The target was the Holliday junction branch migration protein RuvA from Bifidobacterium, possibly just one domain of it: MISTLTGRVESVEASSAVIEVHGVGYEVRMAAADLAALHAGQETHVFTSLTISQDAITLFGFLSPASKRMFLQLQKVSGIGPKVALSLLSTLPPGPSGQGRRGRRHGGIVQGSGPGQKRRTEDHP

The starting design was a minibinder of 76 residues: SEELEELRRYLFRFARIFAQGIKGSPRKKRELKRLYRRVRSRRMRRRIRAVFRILADFFEVEEDLLAEVEAEEEEQ

The two are predicted to dock like this:
């Protein structure tokens, strides 16, 4: 249904970003690696997949068509749903086709210099 | 649910091997095959092979990896 969004990053949260398109803010769930590559105020083009369930309407977002394709293909495997598929993408580097694997890499302890670890980086029960 | 947890563990392990640079790495290919041999359920192996195809496509890994994994299944 909604296949892409092109607009301005309004905010970035732990598991989602808001992409503003002509005054409408779309909440888009994304992999952690992709969220780390986004900054508020940035123009971006996001590939999306809309999932409708009894409890929620969720828009998932990807920074490449390959990531979106993988997300959809994974869900064809019995036992893999959107949450697991997105979690798997979060363990992968951004940009599989020749983009620098060290793109947004900073010292791995930048946020670890403070005692606060409010990031819920693991989502497994 | 326990079956789902097992699938998740294999998925993340396999995806990480692919992400660490399996293309052109005999060491990573051996690691993948070793992990795959530990999967004894035929149903789980089918799921994992489907995942391998998806991962290989995503990381643009050569088709021969899938053939090598399938050949190991025949050795059983």
């Amino acid at each position: 249904m909604i296949s892409t969004l092109t607009g301005r990053v309004e905010s970035v949260e732990a598991s989602s970003a808001v992409i503003e398109v002509h005054g409408v803010g779309y909440e888009v769930r994304m992999a952690a690696a992709d969220l780390a590559a986004l900054h508020a105020g940035q123009e971006t083009h996001v590939f999306t997949s809309l999932t409708i369930s009894q409890d929620a309407i969720t828009l998932f977002g990807f920074l490449s068509p390959a990531s979106k394709r993988m997300f959809l293909q994974l869900q064809k495997v019995s036992g893999i749903g959107p949450k697991v598929a997105l979690s798997l993408l979060s363990t992968l580097p951004p940009g599989p086709s020749g983009q620098g694997r060290r793109g947004r890499r900073h010292g791995g302890i930048v946020q670890g210099s403070g005692p606060g670890q409010k990031r819920r980086t693991e989502d497994h029960p | 649910s326990e079956e789902l947890e097992e699938l998740r563990r294999y998925l993340f392990r396999f995806a990480r091997i692919f992400a660490q640079g399996i293309k052109g790495s005999p060491r990573k290919k051996r690691e993948l095959k070793r992990l795959y041999r530990r999967v004894r359920s035929r149903r789980m192996r089918r799921r994992i092979r489907a995942v391998f195809r998806i991962l290989a496509d995503f990381f643009e890994v050569e088709e021969d990896l899938l053939a090598e994994v399938e050949a190991e299944e025949e050795e059983q």

The site on RuvA was largely hydrophobic. It ran from a helical stretch carrying Ala66, Ser67, Met70, Gln73 and Leu74, through a loop from Val77 to Ile80, along a helix bearing Val84, Ser87, Leu88 and Thr91, and into a loop from Leu92 to Pro96. The binder met it with its first and third helices. Every structure and outcome here was computed, and none came from the bench. Each variant was compared with its parent, the best design up to that point.

## Variant 1

The pair p.Ala19Met + p.Phe58Ile was predicted to bind far worse. Binder Phe58 had rested against target Ala66, Ser67, Met70 and Leu92, while isoleucine kept only Met70. At binder position 19, methionine settled against target Thr91, Leu92 and Pro93, where alanine had only grazed the last two, and the pose shifted. Losing the broad ring may have outweighed that gain, though the swaps were not separated.

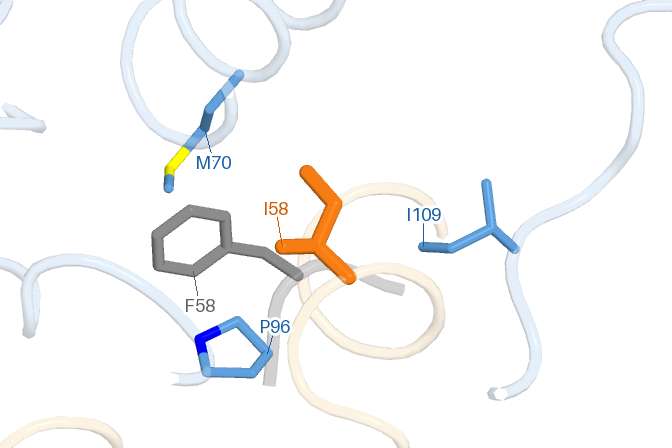
The p.Phe58Ile swap near target Met70 and Pro96, with the old binder laid onto the new pose, the old side chain gray, the new one orange and target residues blue. Here and below, any dashes link polar atoms that lie close in one sampled model; the description keeps to bonds found in a majority of the models.

## Variant 2

With p.Leu11Glu, predicted binding fell sharply. Leu11, on the binder's first helix, had lain against target Ile80, and with glutamate the complex could not be modelled reliably. A carboxylate is costly to strip of water, and a hydrocarbon neighbor probably offered nothing in return.

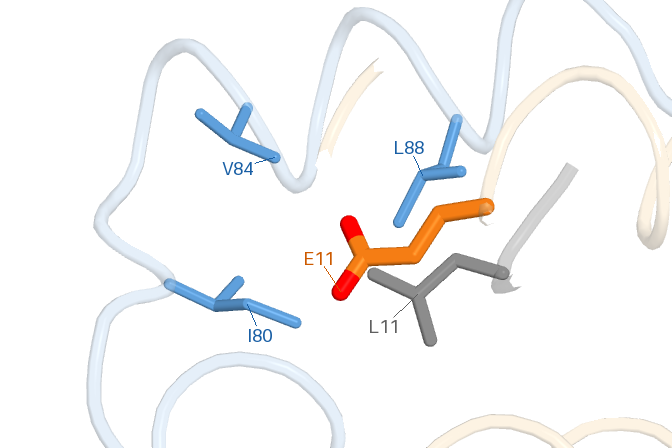
The p.Leu11Glu swap beside target Ile80, Val84 and Leu88.

## Variant 3

Next came p.Leu11Lys + p.Ala50Trp, predicted to bind far worse, with no trustworthy pose. Lysine put a positive charge where leucine had met target Ile80, and tryptophan added bulk where binder Ala50 had just brushed target Val77. Either could have hurt, but trouble with both charges suggested that position 11 needed a nonpolar side chain.

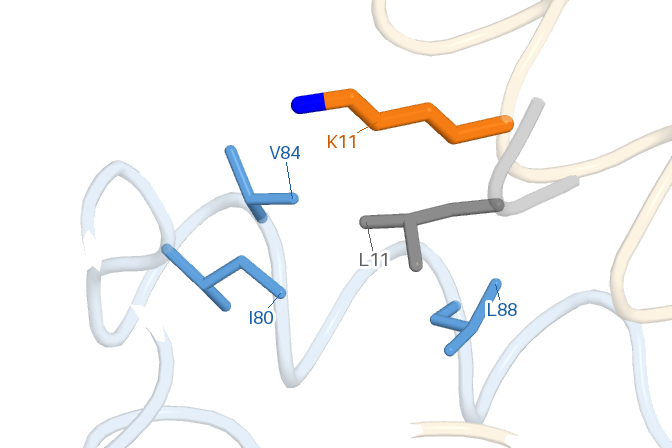
The p.Leu11Lys swap, laid onto the parent's pose, with target Ile80, Val84 and Leu88.

## Variant 4

The single swap p.Val51Tyr was also predicted to bind far worse. Val51, on the binder's third helix, had sat against target Val77, and tyrosine left the pose uncertain. The likeliest reading was that a space suited to a compact aliphatic group could not take a long, polar-tipped ring.

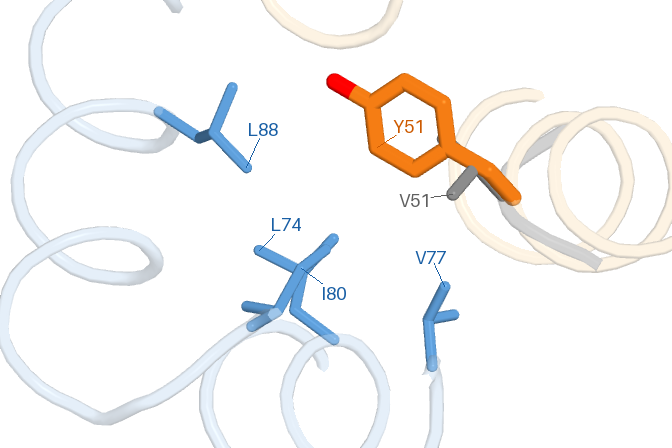
The p.Val51Tyr swap among target Leu74, Val77, Ile80 and Leu88.

## Variant 5

For p.Ala15Leu + p.Ile54Val, the prediction was much weaker binding, and no dependable pose emerged. Binder Ala15 had touched target Leu88, while binder Ile54 had spanned target Met70, Gln73 and Leu74. Both swaps stayed hydrophobic, so shape was the suspect: crowding at 15, a gap at 54, or both.

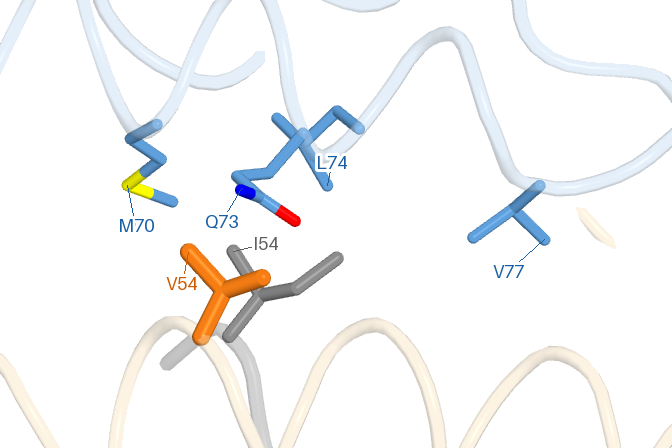
The p.Ile54Val swap, laid onto the parent's pose, with target Met70, Gln73, Leu74 and Val77.

## Variant 6

Combining p.Leu7Gln + p.Leu55Thr gave a design predicted to bind far worse, which could not be placed on the target with confidence. Binder Leu7 had covered target Gly79 and Ile80, and binder Leu55 had met target Met70. Making both more polar probably weakened hydrophobic packing, though their shares of the loss were unknown.

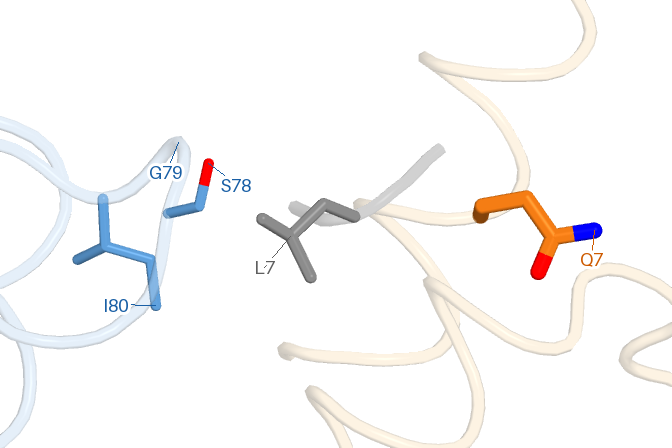
The p.Leu7Gln swap, laid onto the parent's pose, with target Ser78, Gly79 and Ile80.

## Variant 7

The swap p.Glu60Gly left predicted binding about the same. This binder loop position made no lasting contact with the target as either residue, which may explain why the charge was dispensable. The starting design remained the parent.

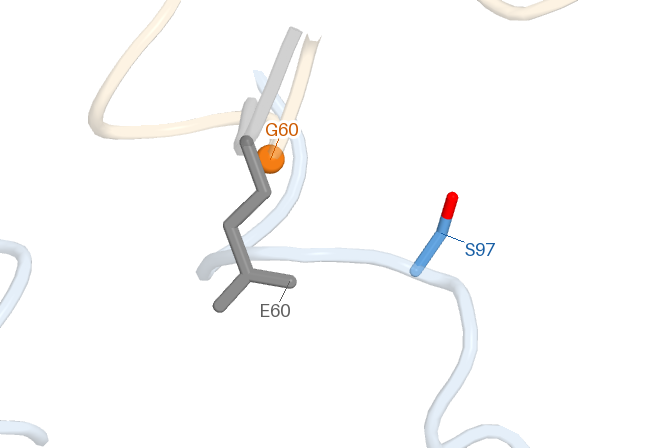
The p.Glu60Gly swap, with target Ser97.

## Variant 8

With p.Phe59Tyr, the design was predicted to bind better, and it became the parent. Phe59, on the binder's third helix, had leaned on target Leu92. Tyrosine kept that contact, reached target Pro93 and formed a hydrogen bond to its backbone. The added hydroxyl plausibly anchored the ring, since proline's carbonyl oxygen is a ready acceptor.

Other contacts rearranged too. Binder Ala15 moved from target Leu88 to Thr91 and Leu92, and binder Ala50 gained target Val77, while binder Phe12 and Phe58 let go of target Thr91 and Leu92, respectively.

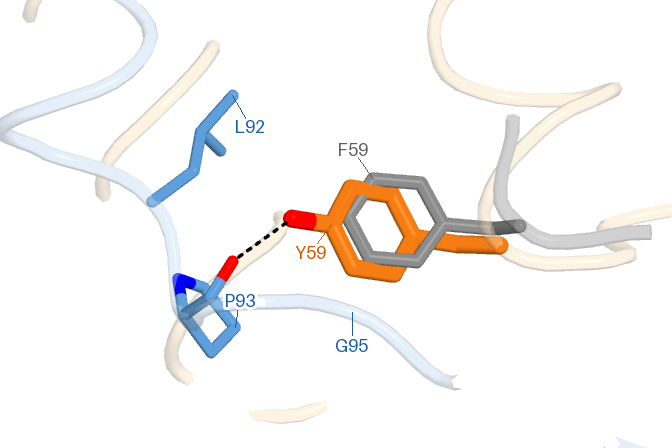
The p.Phe59Tyr swap beside target Leu92, Pro93 and Gly95.

## Variant 9

The pair p.Leu7Phe + p.Phe58Asn was predicted to bind about as well as the parent, and was not kept. Its pose, however, was different. Binder position 7 left target Gly79 for Thr91, Leu92 and Pro93. Binder position 58 left target Ala66, Met70, Gly95 and Pro96, and as asparagine it touched target Val84 and hydrogen bonded to the backbone of Gly79. The two positions had roughly traded ends of the site, so this did not show that asparagine could do the ring's original job.

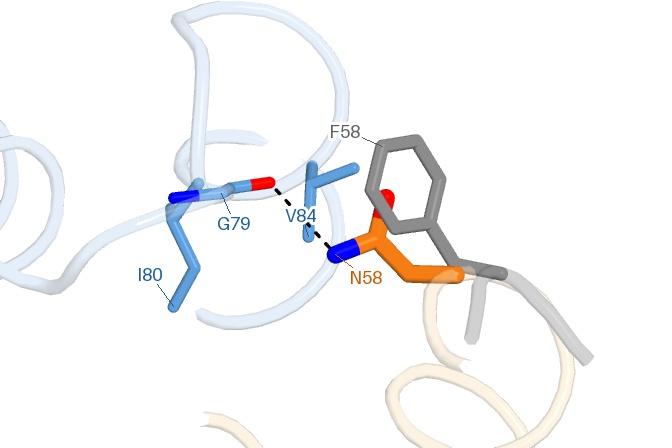
The p.Phe58Asn swap with target Gly79, Ile80 and Val84, the old binder laid onto the new pose.

## Variant 10

Predicted binding dropped steeply with p.Leu7Phe + p.Phe14Leu. Binder Phe7 reached target Val77, Gly79 and Ile80, where leucine had met only Gly79, but binder Leu4 lost target Gly79 and binder Ala50 lost target Val77. Binder position 14 had no stable hold on the target before or after. The contacts did not readily explain so large a drop, and an effect of Phe14 on the binder's own fold was only a possibility.

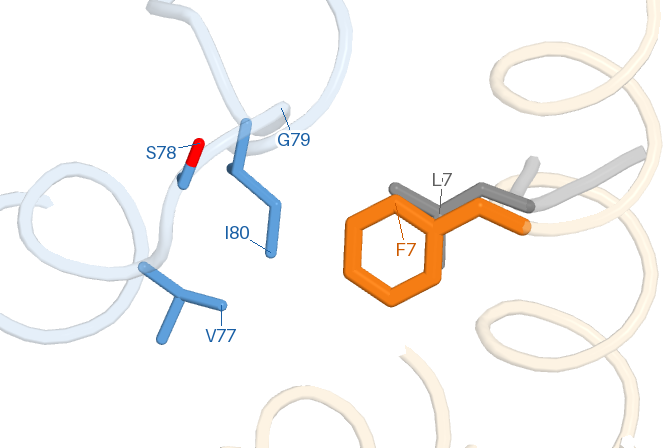
The p.Leu7Phe swap near target Val77, Ser78, Gly79 and Ile80.

## Variant 11

The combination p.Arg8Lys + p.Ala15Ser was predicted to bind worse. On the binder's first helix, Lys8 settled against target Val84, which arginine had hardly reached. Ser15 kept alanine's contact with target Leu92 and exchanged packing against Thr91 for a hydrogen bond. That bond may not have repaid the cost of taking a hydroxyl out of water, but neither swap could be blamed alone.

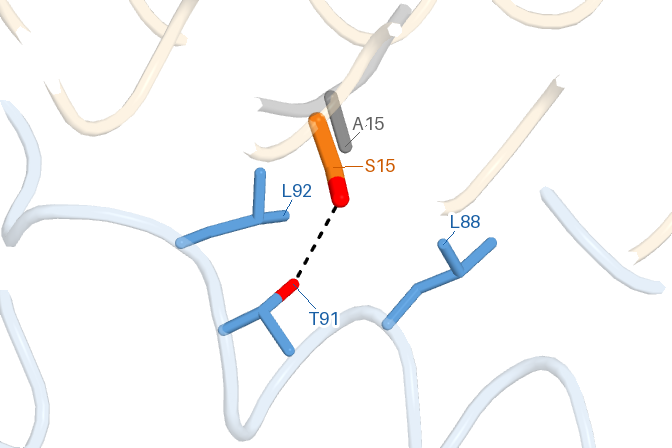
The p.Ala15Ser swap beside target Leu88, Thr91 and Leu92.

## Variant 12

The pair p.Leu7Phe + p.Val39Ile was predicted to bind better, and both swaps passed into the new parent. Binder Phe7 covered target Ile80 as well as Gly79, plausibly a good fit because glycine leaves backbone open to a flat ring. Position 39, in a binder loop, made no persistent target contact either way.

Binder Phe12, Arg47 and Leu55 gained packing against target Val84, Ser78 and Leu92, respectively, while binder Ala15 and Ala50 lost contacts. Phe7 had now featured in a neutral result, a large loss and a gain, always with a partner, so the credit belonged to the pair.

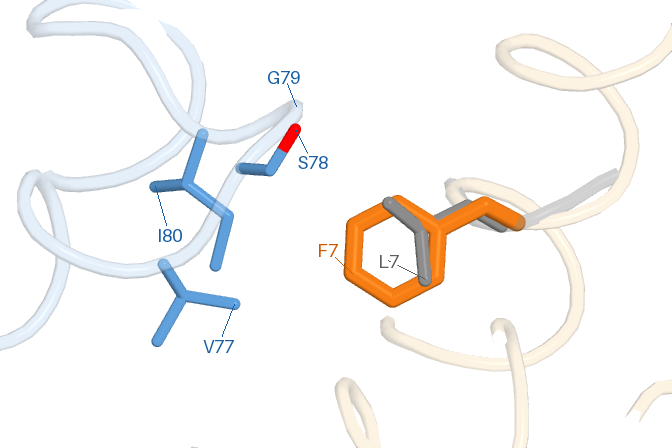
The p.Leu7Phe swap with target Val77, Ser78, Gly79 and Ile80, the old binder laid onto the new pose.

## Variant 13

With p.Tyr36Phe + p.Met44Val, the design was predicted to bind worse. Neither position, on the binder's second and third helices, held the target before or after. Yet binder Arg8 lost target Val84, binder Phe58 lost target Ser67, and binder Arg47 lost its hydrogen bond to the backbone of target Ser78. The effect was presumably indirect, perhaps through the way the helices sat together.

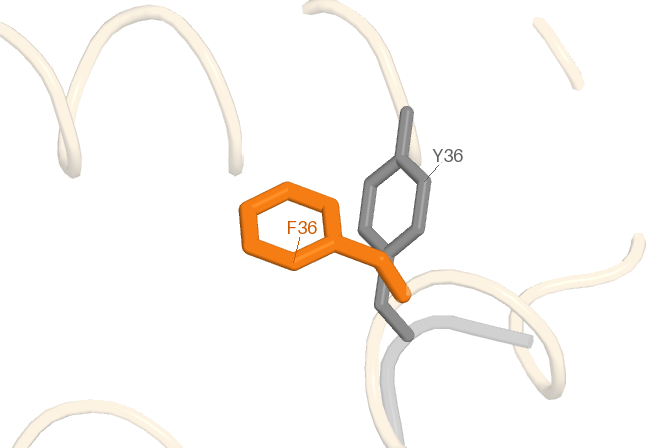
The p.Tyr36Phe swap, with no target residue close enough to be drawn.

## Variant 14

Introducing p.Lys28Phe made little difference to predicted binding, and the parent stayed. On the binder's second helix, neither lysine nor phenylalanine engaged the target steadily, so the new ring apparently had nothing to grip.

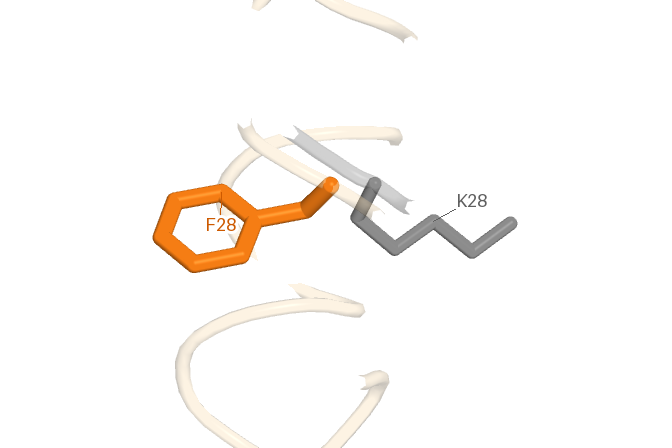
The p.Lys28Phe swap, with no target residue near enough to appear.

## Variant 15

The swap p.Tyr59Trp was predicted to bind far worse. Tryptophan kept target Leu92 and Pro93 and added Pro96, but the hydrogen bond to the Pro93 backbone disappeared. Binder Arg47, Leu55 and Phe58 also lost packing against target Ser78, Leu92 and Ser67, respectively. Phenylalanine had lacked that bond too, at a smaller cost, so the bulkier ring probably disturbed the fit as well.

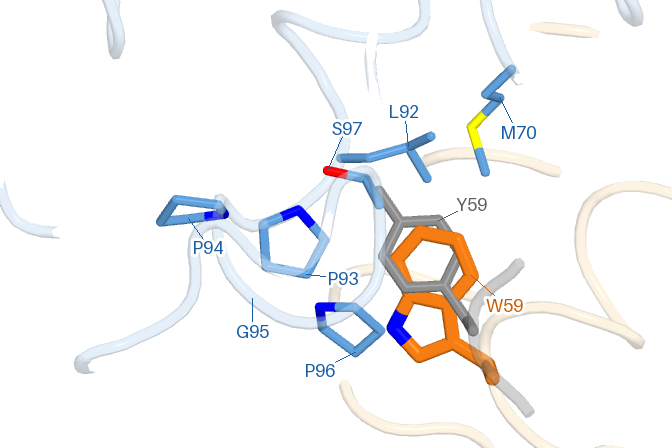
The p.Tyr59Trp swap with target Met70 and the stretch from Leu92 to Ser97.

## Variant 16

For p.Ala15Thr, predicted binding was essentially unchanged, and the swap was not retained. Binder Thr15 pressed against target Leu88, Thr91 and Leu92, which alanine had only skimmed in this parent. The extra packing may have been offset by partly burying a hydroxyl.

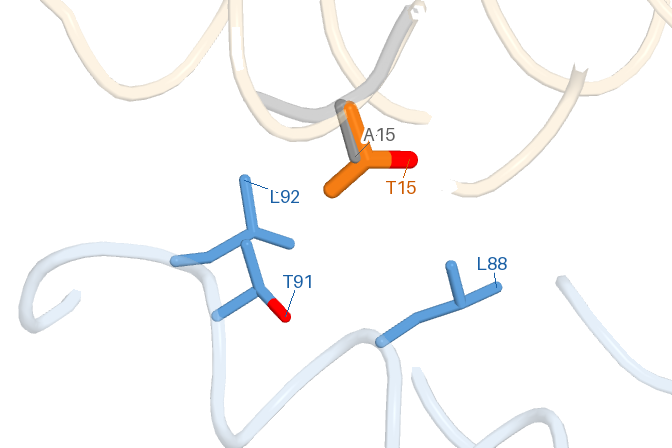
The p.Ala15Thr swap beside target Leu88, Thr91 and Leu92.

## Variant 17

With p.Phe58Leu, the design was predicted to bind far worse. Binder Phe58 had bridged target Ala66, Ser67 and Met70 on one side and Gly95 and Pro96 on the other. Leucine, like isoleucine earlier, kept only Met70. This swap came alone, which strengthened the inference that in this pose the ring's reach mattered beyond its hydrophobicity.

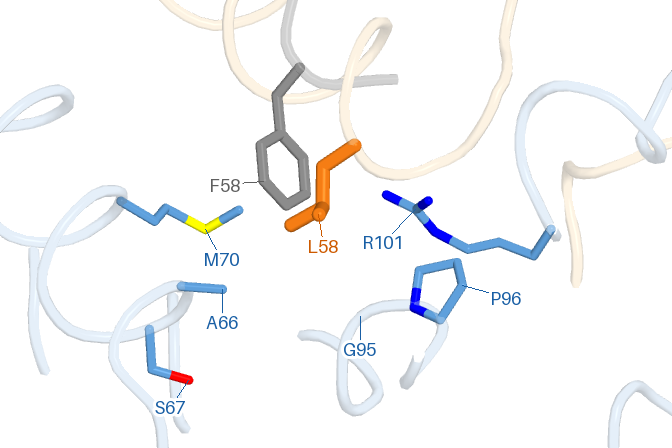
The p.Phe58Leu swap with target Ala66, Ser67, Met70, Gly95 and Pro96.

## The overall best design

The best design was variant 12, carrying p.Leu7Phe + p.Val39Ile + p.Phe59Tyr. It was predicted to bind far better than the starting design, with a confidently modelled interface.

Its sequence was: SEELEEFRRYLFRFARIFAQGIKGSPRKKRELKRLYRRIRSRRMRRRIRAVFRILADFYEVEEDLLAEVEAEEEEQ

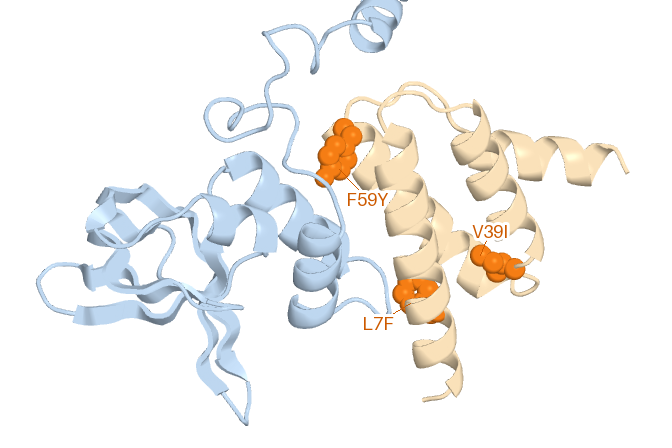
The whole final complex, with the target pale blue, the binder pale orange and the side chains that differ from the start as orange spheres.

## What this target wanted

The predictions favored a closely fitted hydrophobic face with polar anchors at its edges. On the binder's first helix, that meant a nonpolar Leu11 against target Ile80 and Leu88, Phe12 against target Val84, Ser87 and Leu88, and a small residue, alanine or threonine, at 15. Phe7 over target Gly79 and Ile80 was favored only in company with binder Ile39.

On the third helix, they favored a compact Val51 against target Val77, with aliphatic Ile54 on target Met70, Gln73 and Leu74 and Leu55 on target Leu92, though those two were only changed in pairs. Binder Phe58 supplied a ring spanning from target Ala66 to Pro96. The anchors were binder Tyr59, hydrogen bonded to the backbone of target Pro93, and binder Arg47, hydrogen bonded to target Ser78, though Arg47 was never varied.

The predictions argued against charge at binder position 11, a bulky ring at 51, an aliphatic replacement at 58 and tryptophan at 59. They also counseled care with residues away from the interface, and against trusting an added contact to mean a better design.